# A nanobody against a Novosphingobium helix-turn-helix regulator

The site on this transcriptional regulator posed a mixed chemical problem. A binder had to accommodate several arginines, cover exposed aromatic and aliphatic side chains, and satisfy the backbone hydrogen bonds of an open strand edge.

Target sequence: MSLIEWRRQSMESKLIRATPALSPREHDVLMLCAKGNTDDGIAEALHISHSTVRFHMRNACTKLDAVNRRHAIYRACSLGCLGPEKH

Starting nanobody: QVQLAETGGGLVQPGGARTLSCAASESIIRTYDLGWYRQAPGKPRELVAEILRNGETFYGDSLKGRFTISRDNAANTVNLQMNNLAPEDTALYYCNARRTRRGVFIDYWGQGTQVTVSS

Predicted starting complex, target first:
Amino acid sequence: MSLIEWRRQSMESKLIRATPALSPREHDVLMLCAKGNTDDGIAEALHISHSTVRFHMRNACTKLDAVNRRHAIYRACSLGCLGPEKH
Amino acid sequence: QVQLAETGGGLVQPGGARTLSCAASESIIRTYDLGWYRQAPGKPRELVAEILRNGETFYGDSLKGRFTISRDNAANTVNLQMNNLAPEDTALYYCNARRTRRGVFIDYWGQGTQVTVSS
């Protein structure tokens, strides 16, 4: 199969797919960010390092096809995977 | 059925400019998040730009402010203005329309238009 053929087959018109689930830490980091906390505030609230906050944020962005945290928050809200659970 | 149709690709010299256009139905243009992605050979597909239903825009970090996405509701298109093109911008560019439902992405993809920046 040629490279051109491979690309065409990979880009079929309509696609419905499940998003990867956020880990509990990814969810918590993103939720606290959505509430307006700085990375330092998130790190303090979760008892983790600032670099660990950024690691979880990066992973959340990757799972959500987002280029930054603001984009990730929008997408997570739209997917219904961000917010307090009432069950 | 073809839901998204890209035009505007082709060969361009380094430093040049090009506008890509993606035509879709009025319903898609007005109610979906619209985006441009690109894929160079041997590399993963990457988000170039997205314009949300509310008009907010997002750009991939590697673009250094050279690209602009816009929605034209009168023409039923989403457009990508690319300036100061470099060989690293050579890729197959895909139009995307995305809607989200609980837990899922619902995507339409175009067939792609090739942009080649000559060295």
């Amino acid at each position: 199969m040629s490279l051109i053929e491979w690309r065409r087959q990979s880009m079929e018109s309509k696609l419905i797919r499940a998003t990867p689930a956020l880990s509990p830490r990814e969810h918590d980091v993103l939720m606290l960010c959505a509430k307006g906390n700085t990375d330092d505030g998130i790190a303090e609230a979760l008892h983790i390092s600032h670099s660990t906050v950024r690691f979880h944020m990066r992973n959340a962005c990757t799972k959500l096809d987002a280029v930054n945290r603001r984009h990730a928050i929008y997408r997570a809200c739209s997917l219904g995977c961000l917010g307090p659970e009432k069950h | 059925q073809v839901q998204l149709a890209e035009t505007g690709g082709g060969l361009v010299q380094p430093g040049g400019a090009r506008t890509l256009s993606c035509a879709a139905s009025e319903s898609i243009i007005r109610t979906y998040d619209l985006g441009w992605y690109r894929q160079a050979p041997g590399k993963p597909r990457e988000l170039v730009a997205e314009i949300l239903r509310n008009g907010e825009t997002f750009y991939g970090d590697s673009l250094k402010g050279r690209f602009t996405i816009s929605r034209d509701n009168a023409a039923n298109t989403v457009n990508l203005q690319m300036n100061n093109l470099a060989p690293e911008d050579t890729a197959l560019y895909y139009c995307n329309a995305r809607r989200t439902r609980r837990g899922v992405f619902i995507d339409y993809w175009g067939q792609g238009t090739q942009v080649t920046v000559s060295s």

Every structure and effect described here was computed, and no binding measurement contributed. Residues are numbered sequentially along each chain, without an antibody numbering scheme. At each step a script mutated the nanobody serving as the reference, the best design up to that point.

## The strand edge and the helical face

Step 1 combined F58->M, F105->Y and D107->S. F58 had covered target V67, R70 and H71. F105 and D107 had paired with the target's backbone at R17 and L15, with F105 also nestled among R17, T19, L64, R75 and L79, and D107 salt-bridged to R17. The result was a large predicted loss. No reliable binding mode emerged, and the three changes could not be separated.

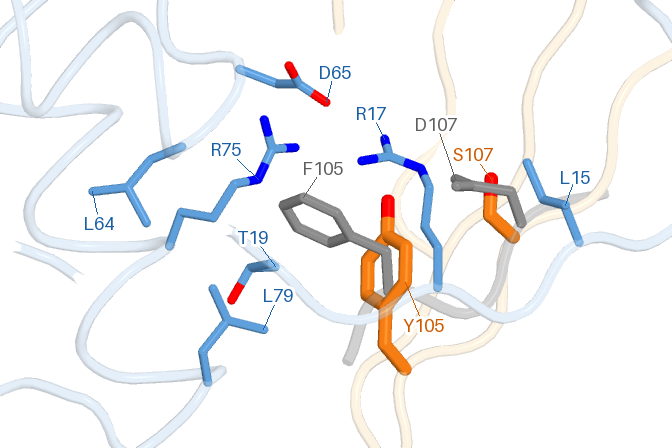
F105->Y and D107->S near target L15, R17 and L79, with old side chains gray, new ones orange and target residues blue. Throughout, dashed lines are the polar contacts of just the one model drawn; the text follows the consensus of the predictions, so the two can differ.

Step 2 paired F58->M with T100->V and I106->V. T100 had rested on target S78 and L79, and I106 on I16. This was predicted to be damaging, though less severely. The complex was again uncertain; methionine may have replaced the flat ring poorly.

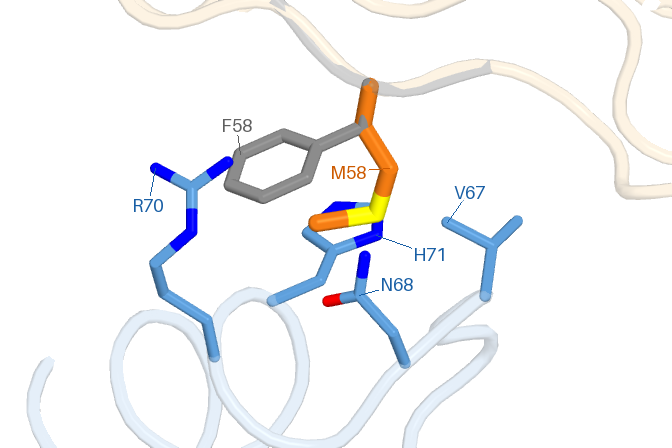
F58->M beside target V67, R70 and H71.

Step 3 made E50->D and R102->Y. E50 had hydrogen-bonded to target H71 and salt-bridged to R75, while R102 only grazed L79. A large predicted loss followed, without a dependable structure. Aspartate kept the charge but perhaps lacked the reach.

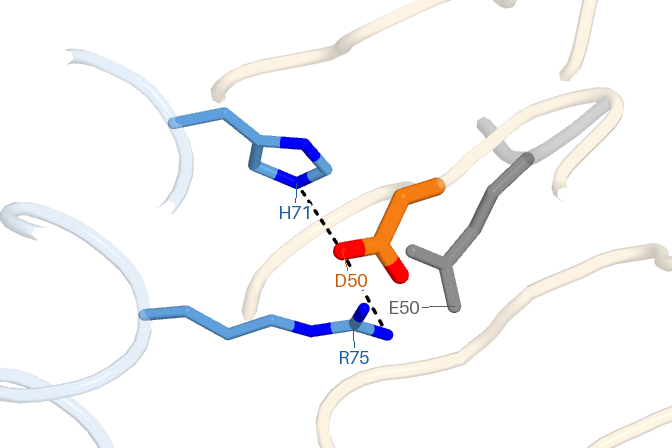
E50->D with target H71 and R75.

Step 4 introduced Y59->H and I106->L, where the tyrosine had brushed target V67 and the isoleucine lay against I16. The pair was predicted to be very damaging. Docking became uncertain, which these modest contacts did not explain.

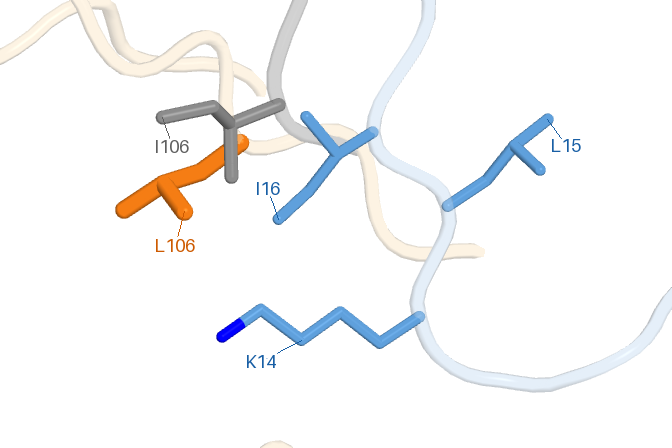
I106->L alongside target K14, L15 and I16.

Step 5 tried E50->D, L52->E and F105->D, altering the partner of target H71 and R75, a leucine lying on target Y74, and the ring beside target R17 and L79. The predicted loss was large, and the nanobody could not be placed reliably. Despite the nearby arginines, carboxylates probably made poor substitutes for nonpolar packing.

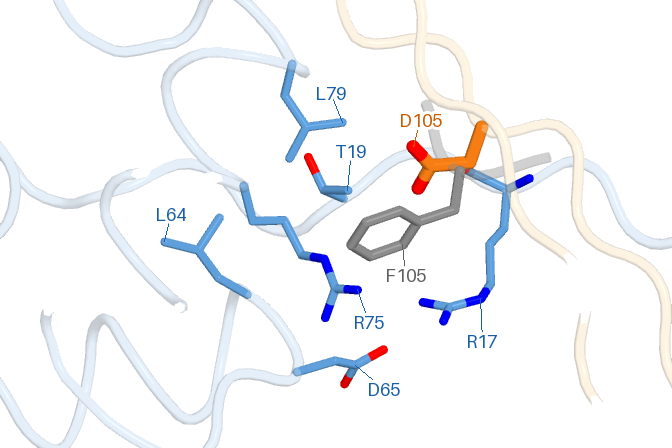
F105->D among target R17, T19, L64, R75 and L79.

Step 6 brought E50->R, L52->M and G103->S. Besides the contacts of E50 and L52 on the target helix, this involved a glycine whose backbone bonded to target T19 and L79. The set was predicted to be severely damaging. No trustworthy complex formed, plausibly because the new arginine faced target R75.

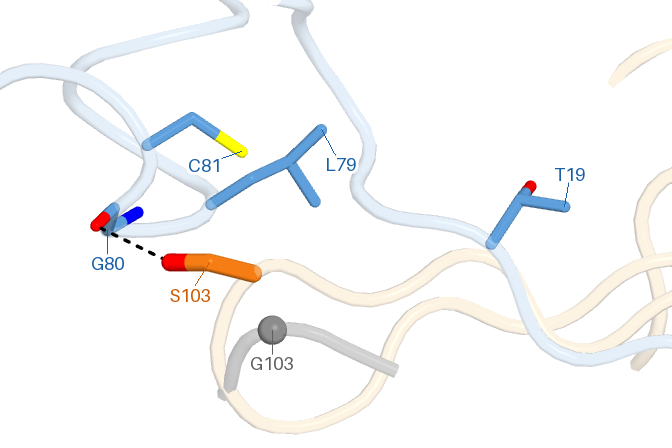
G103->S near target T19, L79 and G80.

## CDR3 and the surroundings of target Y74

Step 7 comprised R53->K, R98->K and V104->E. R53 had hydrogen-bonded to target Y74, and V104 had leaned on R17. R98 had salt-bridged to target D65 while sitting near the like charges of R17 and R75. This gave a predicted gain and became the reference. K53 made no stable contact, K98 kept the bridge and packed against R75, and E104 met I16 and formed a hydrogen bond with T19 through backbone. Nanobody E50 also settled against target H71. Less crowded positive charge may have helped, though no mutation was tested alone.

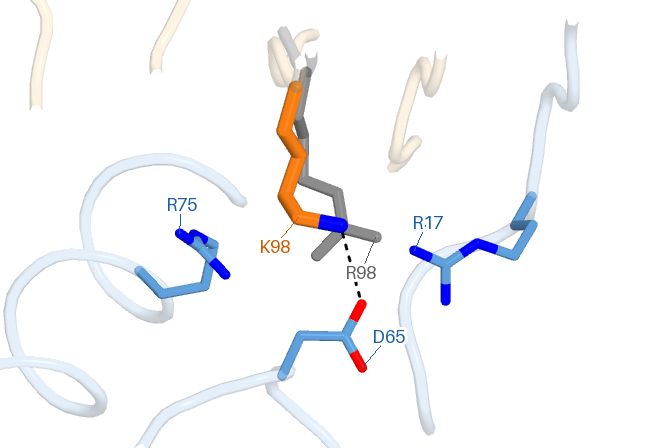
R98->K amid target R17, D65 and R75.

Step 8 applied L52->V, at the contact with target Y74, and G103->L, where the backbone now bonded to target T19. The pair was predicted to be advantageous and was carried forward. V52 still lay on Y74, whereas L103 merely skimmed T19 and L79. Nanobody Y37 gained a hydrogen bond to target D65, and R102 a backbone bond to S78, while T100 left S78 and F105 left L64. The benefit may have come from this reseating.

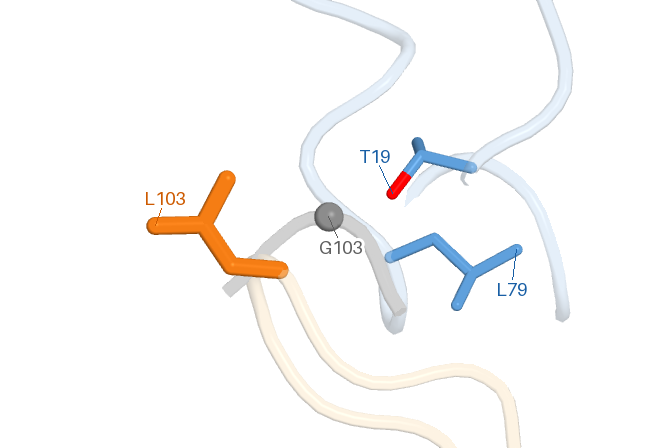
G103->L next to target T19 and L79.

Step 9 combined D33->K, E56->G and R101->L. D33 had packed and hydrogen-bonded against target Y74, E56 had salt-bridged to R70, and R101 had grazed S78 and L79. A large predicted loss resulted, with no credible binding mode. Removing two acids and adding a lysine probably clashed with this basic face.

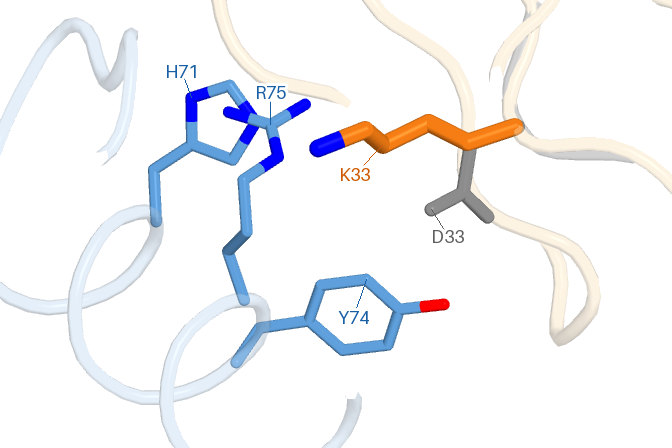
D33->K facing target H71, Y74 and R75.

Step 10 restored starting residues through V52->L, K53->R and L103->G. V52 had lain on target Y74, with K53 just reaching it and L103 skimming T19 and L79. The reversal was predicted to be damaging. L52 packed on Y74, R53 recovered its hydrogen bond, and G103 regained its backbone bonds, but the bonds from nanobody Y37 and R102 disappeared. Recovering local hydrogen bonds apparently did not repay the changes elsewhere.

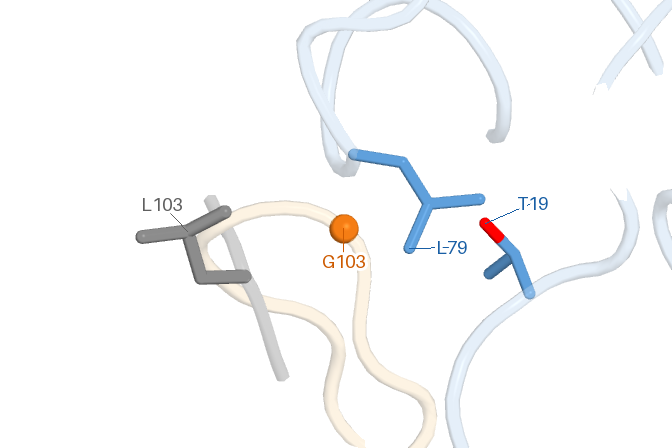
L103->G beside target T19 and L79.

Step 11 made V52->W, T100->E and E104->Y. V52 had touched target Y74, T100 had rested on L79, and E104 by now only brushed L79. The predicted loss was large. The nanobody adopted a different pose, with W52 on target S51, R54 and F55, E100 bridging to R54, and Y104 on V67 and N68. Tryptophan may have been too bulky for the original seat.

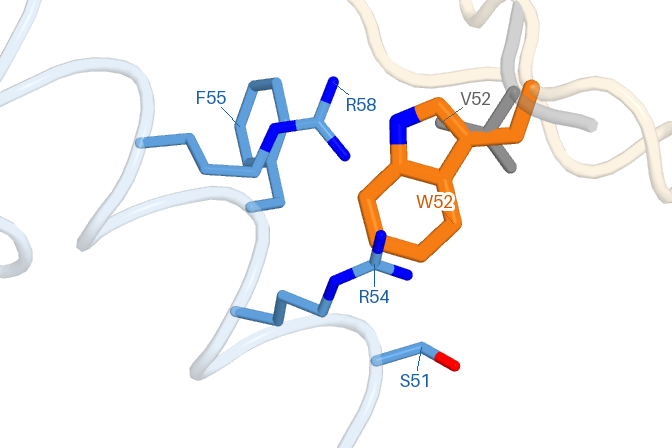
V52->W with target S51, R54, F55 and R58.

Step 12 introduced Y32->N, R101->S and R102->K. Y32 had no lasting contact, R101 had grazed target S78 and L79, and R102 had a backbone bond to S78. The trio was predicted to be advantageous and became the reference. N32 remained free of the target, S101 and K102 touched it only lightly, and nanobody F105 lost its packing on target R75. The contacts did not explain the gain, although lower positive charge might have contributed.

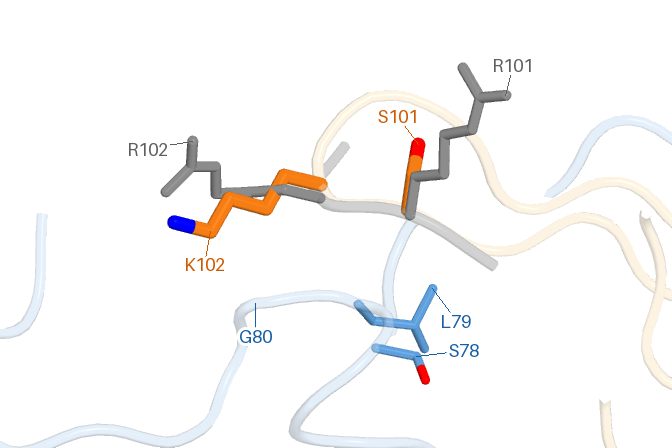
R101->S and R102->K near target S78, L79 and G80.

## The charge pairs and aromatic contacts

Step 13 tried E50->Q, T100->N and D107->F. E50 had engaged target H71 and R75, T100 had packed on L79, and D107 had bonded to L15 and R17. This was predicted to be highly damaging, leaving the complex poorly defined. The removal of two salt bridges was a likely cause.

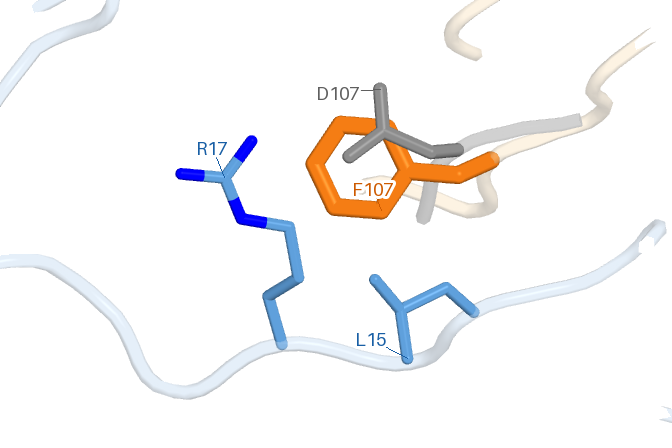
D107->F by target L15 and R17.

Step 14 combined D33->E, E56->G and D107->W. These acids had paired with target R75, R70 and R17 respectively, and D33 had also held Y74. The outcome was a large predicted loss, and the pose shifted. E33 kept only the R75 bridge, G56 lost contact, W107 barely met the strand, and nanobody K98 parted from target D65. The charge pairs had probably fixed the alignment together.

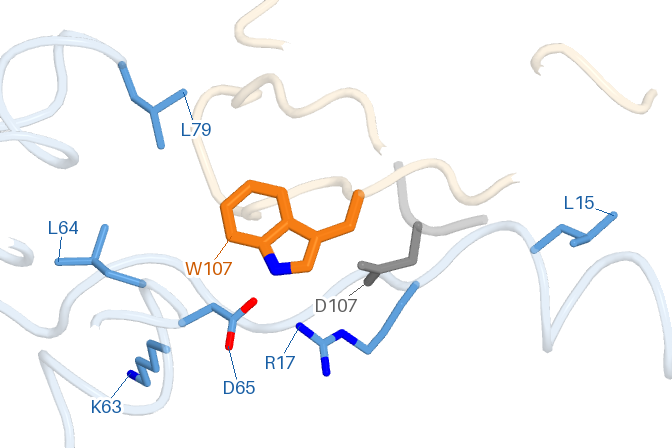
D107->W near target L15, R17, L64 and D65.

Step 15 made F58->D and S101->V. The ring had covered target R70 and H71, and the serine had brushed S78 and L79. The change was predicted to be strongly damaging, with no dependable pose. Even beside an arginine, an acid seemed unable to replace aromatic packing.

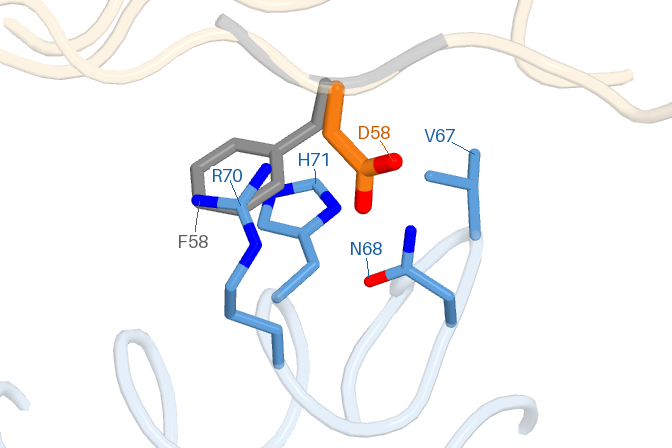
F58->D with target V67, R70 and H71.

Step 16 brought E50->M, S101->G and F105->W. E50 had held target H71 and R75, S101 had been peripheral, and F105 had packed on R17, P20 and L79 while bonding to the strand. A large predicted loss accompanied a different pose. M50 lay on target F55 and R58, W105 on M57, R58, C61 and N68, and G101 was unengaged. Losing the acid and enlarging the ring may both have disfavored the original site.

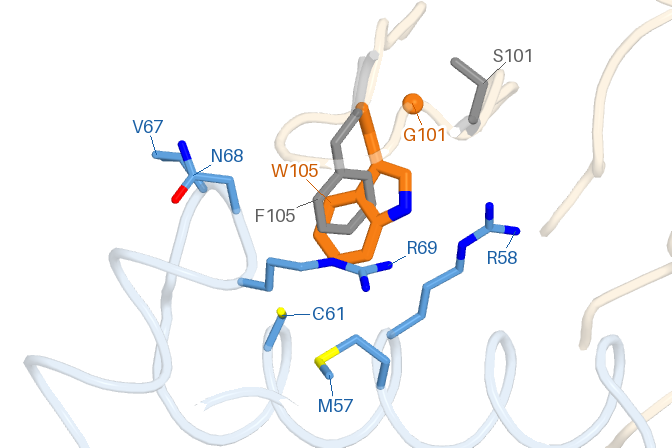
F105->W and S101->G, drawn with target M57, R58, C61 and N68.

Step 17 paired F58->R, at the contact with target R70 and H71, with Y108->F, whose tyrosine had lain against target K14. This was predicted to be very damaging, and placement was unreliable. Arginine probably lost the ring's fit and added repulsion.

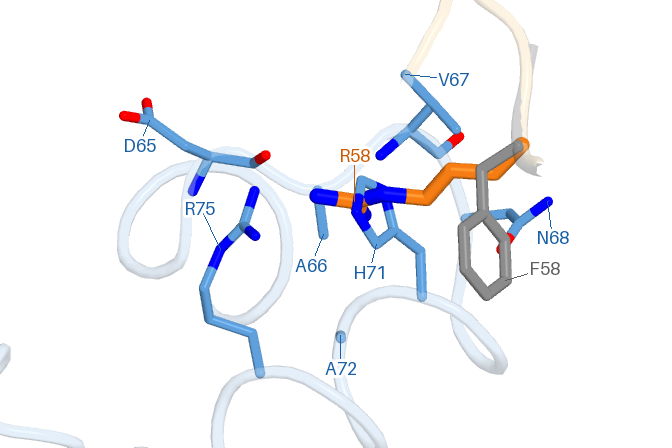
F58->R near target V67, H71 and R75.

## The assembled interface

The best design came from step 12 and carried Y32->N, L52->V, R53->K, R98->K, R101->S, R102->K, G103->L and V104->E. It represented a large predicted gain over the start, with a confidently modelled interface.

Final nanobody: QVQLAETGGGLVQPGGARTLSCAASESIIRTNDLGWYRQAPGKPRELVAEIVKNGETFYGDSLKGRFTISRDNAANTVNLQMNNLAPEDTALYYCNAKRTSKLEFIDYWGQGTQVTVSS

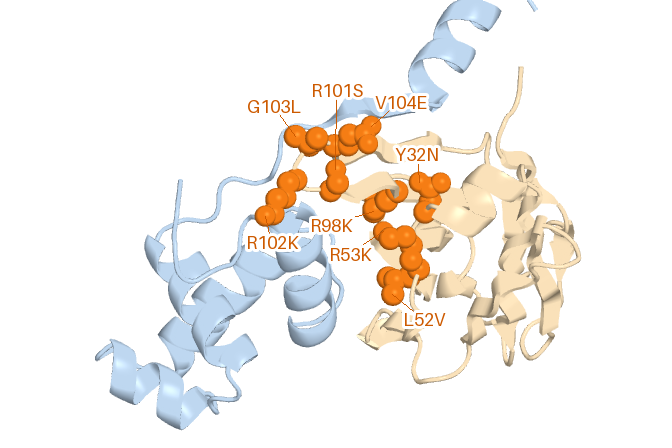
The final complex, with the target pale blue, the nanobody pale orange and side chains differing from the start as orange spheres.

Because mutations always came in groups, individual preferences remained inferences. The predictions favored nanobody acids opposite the target's arginines: D33 and E50 for R75, E56 for R70, and D107 for R17, with nanobody K98 answering target D65. They favored phenylalanine at nanobody position 58, over target R70 and H71, and at 105, against target R17, P20 and L79. A compact aliphatic residue at 52 suited target Y74, while the backbones of nanobody F105, D107 and W109 paired with target R17, L15 and S13.

The room for change lay mainly at nanobody positions 101 to 104, and the favored designs carried fewer arginines. The predictions argued against combinations that shortened, neutralized or reversed E50, removed the other acids, replaced either phenylalanine, or put a bulky or charged side chain at 52.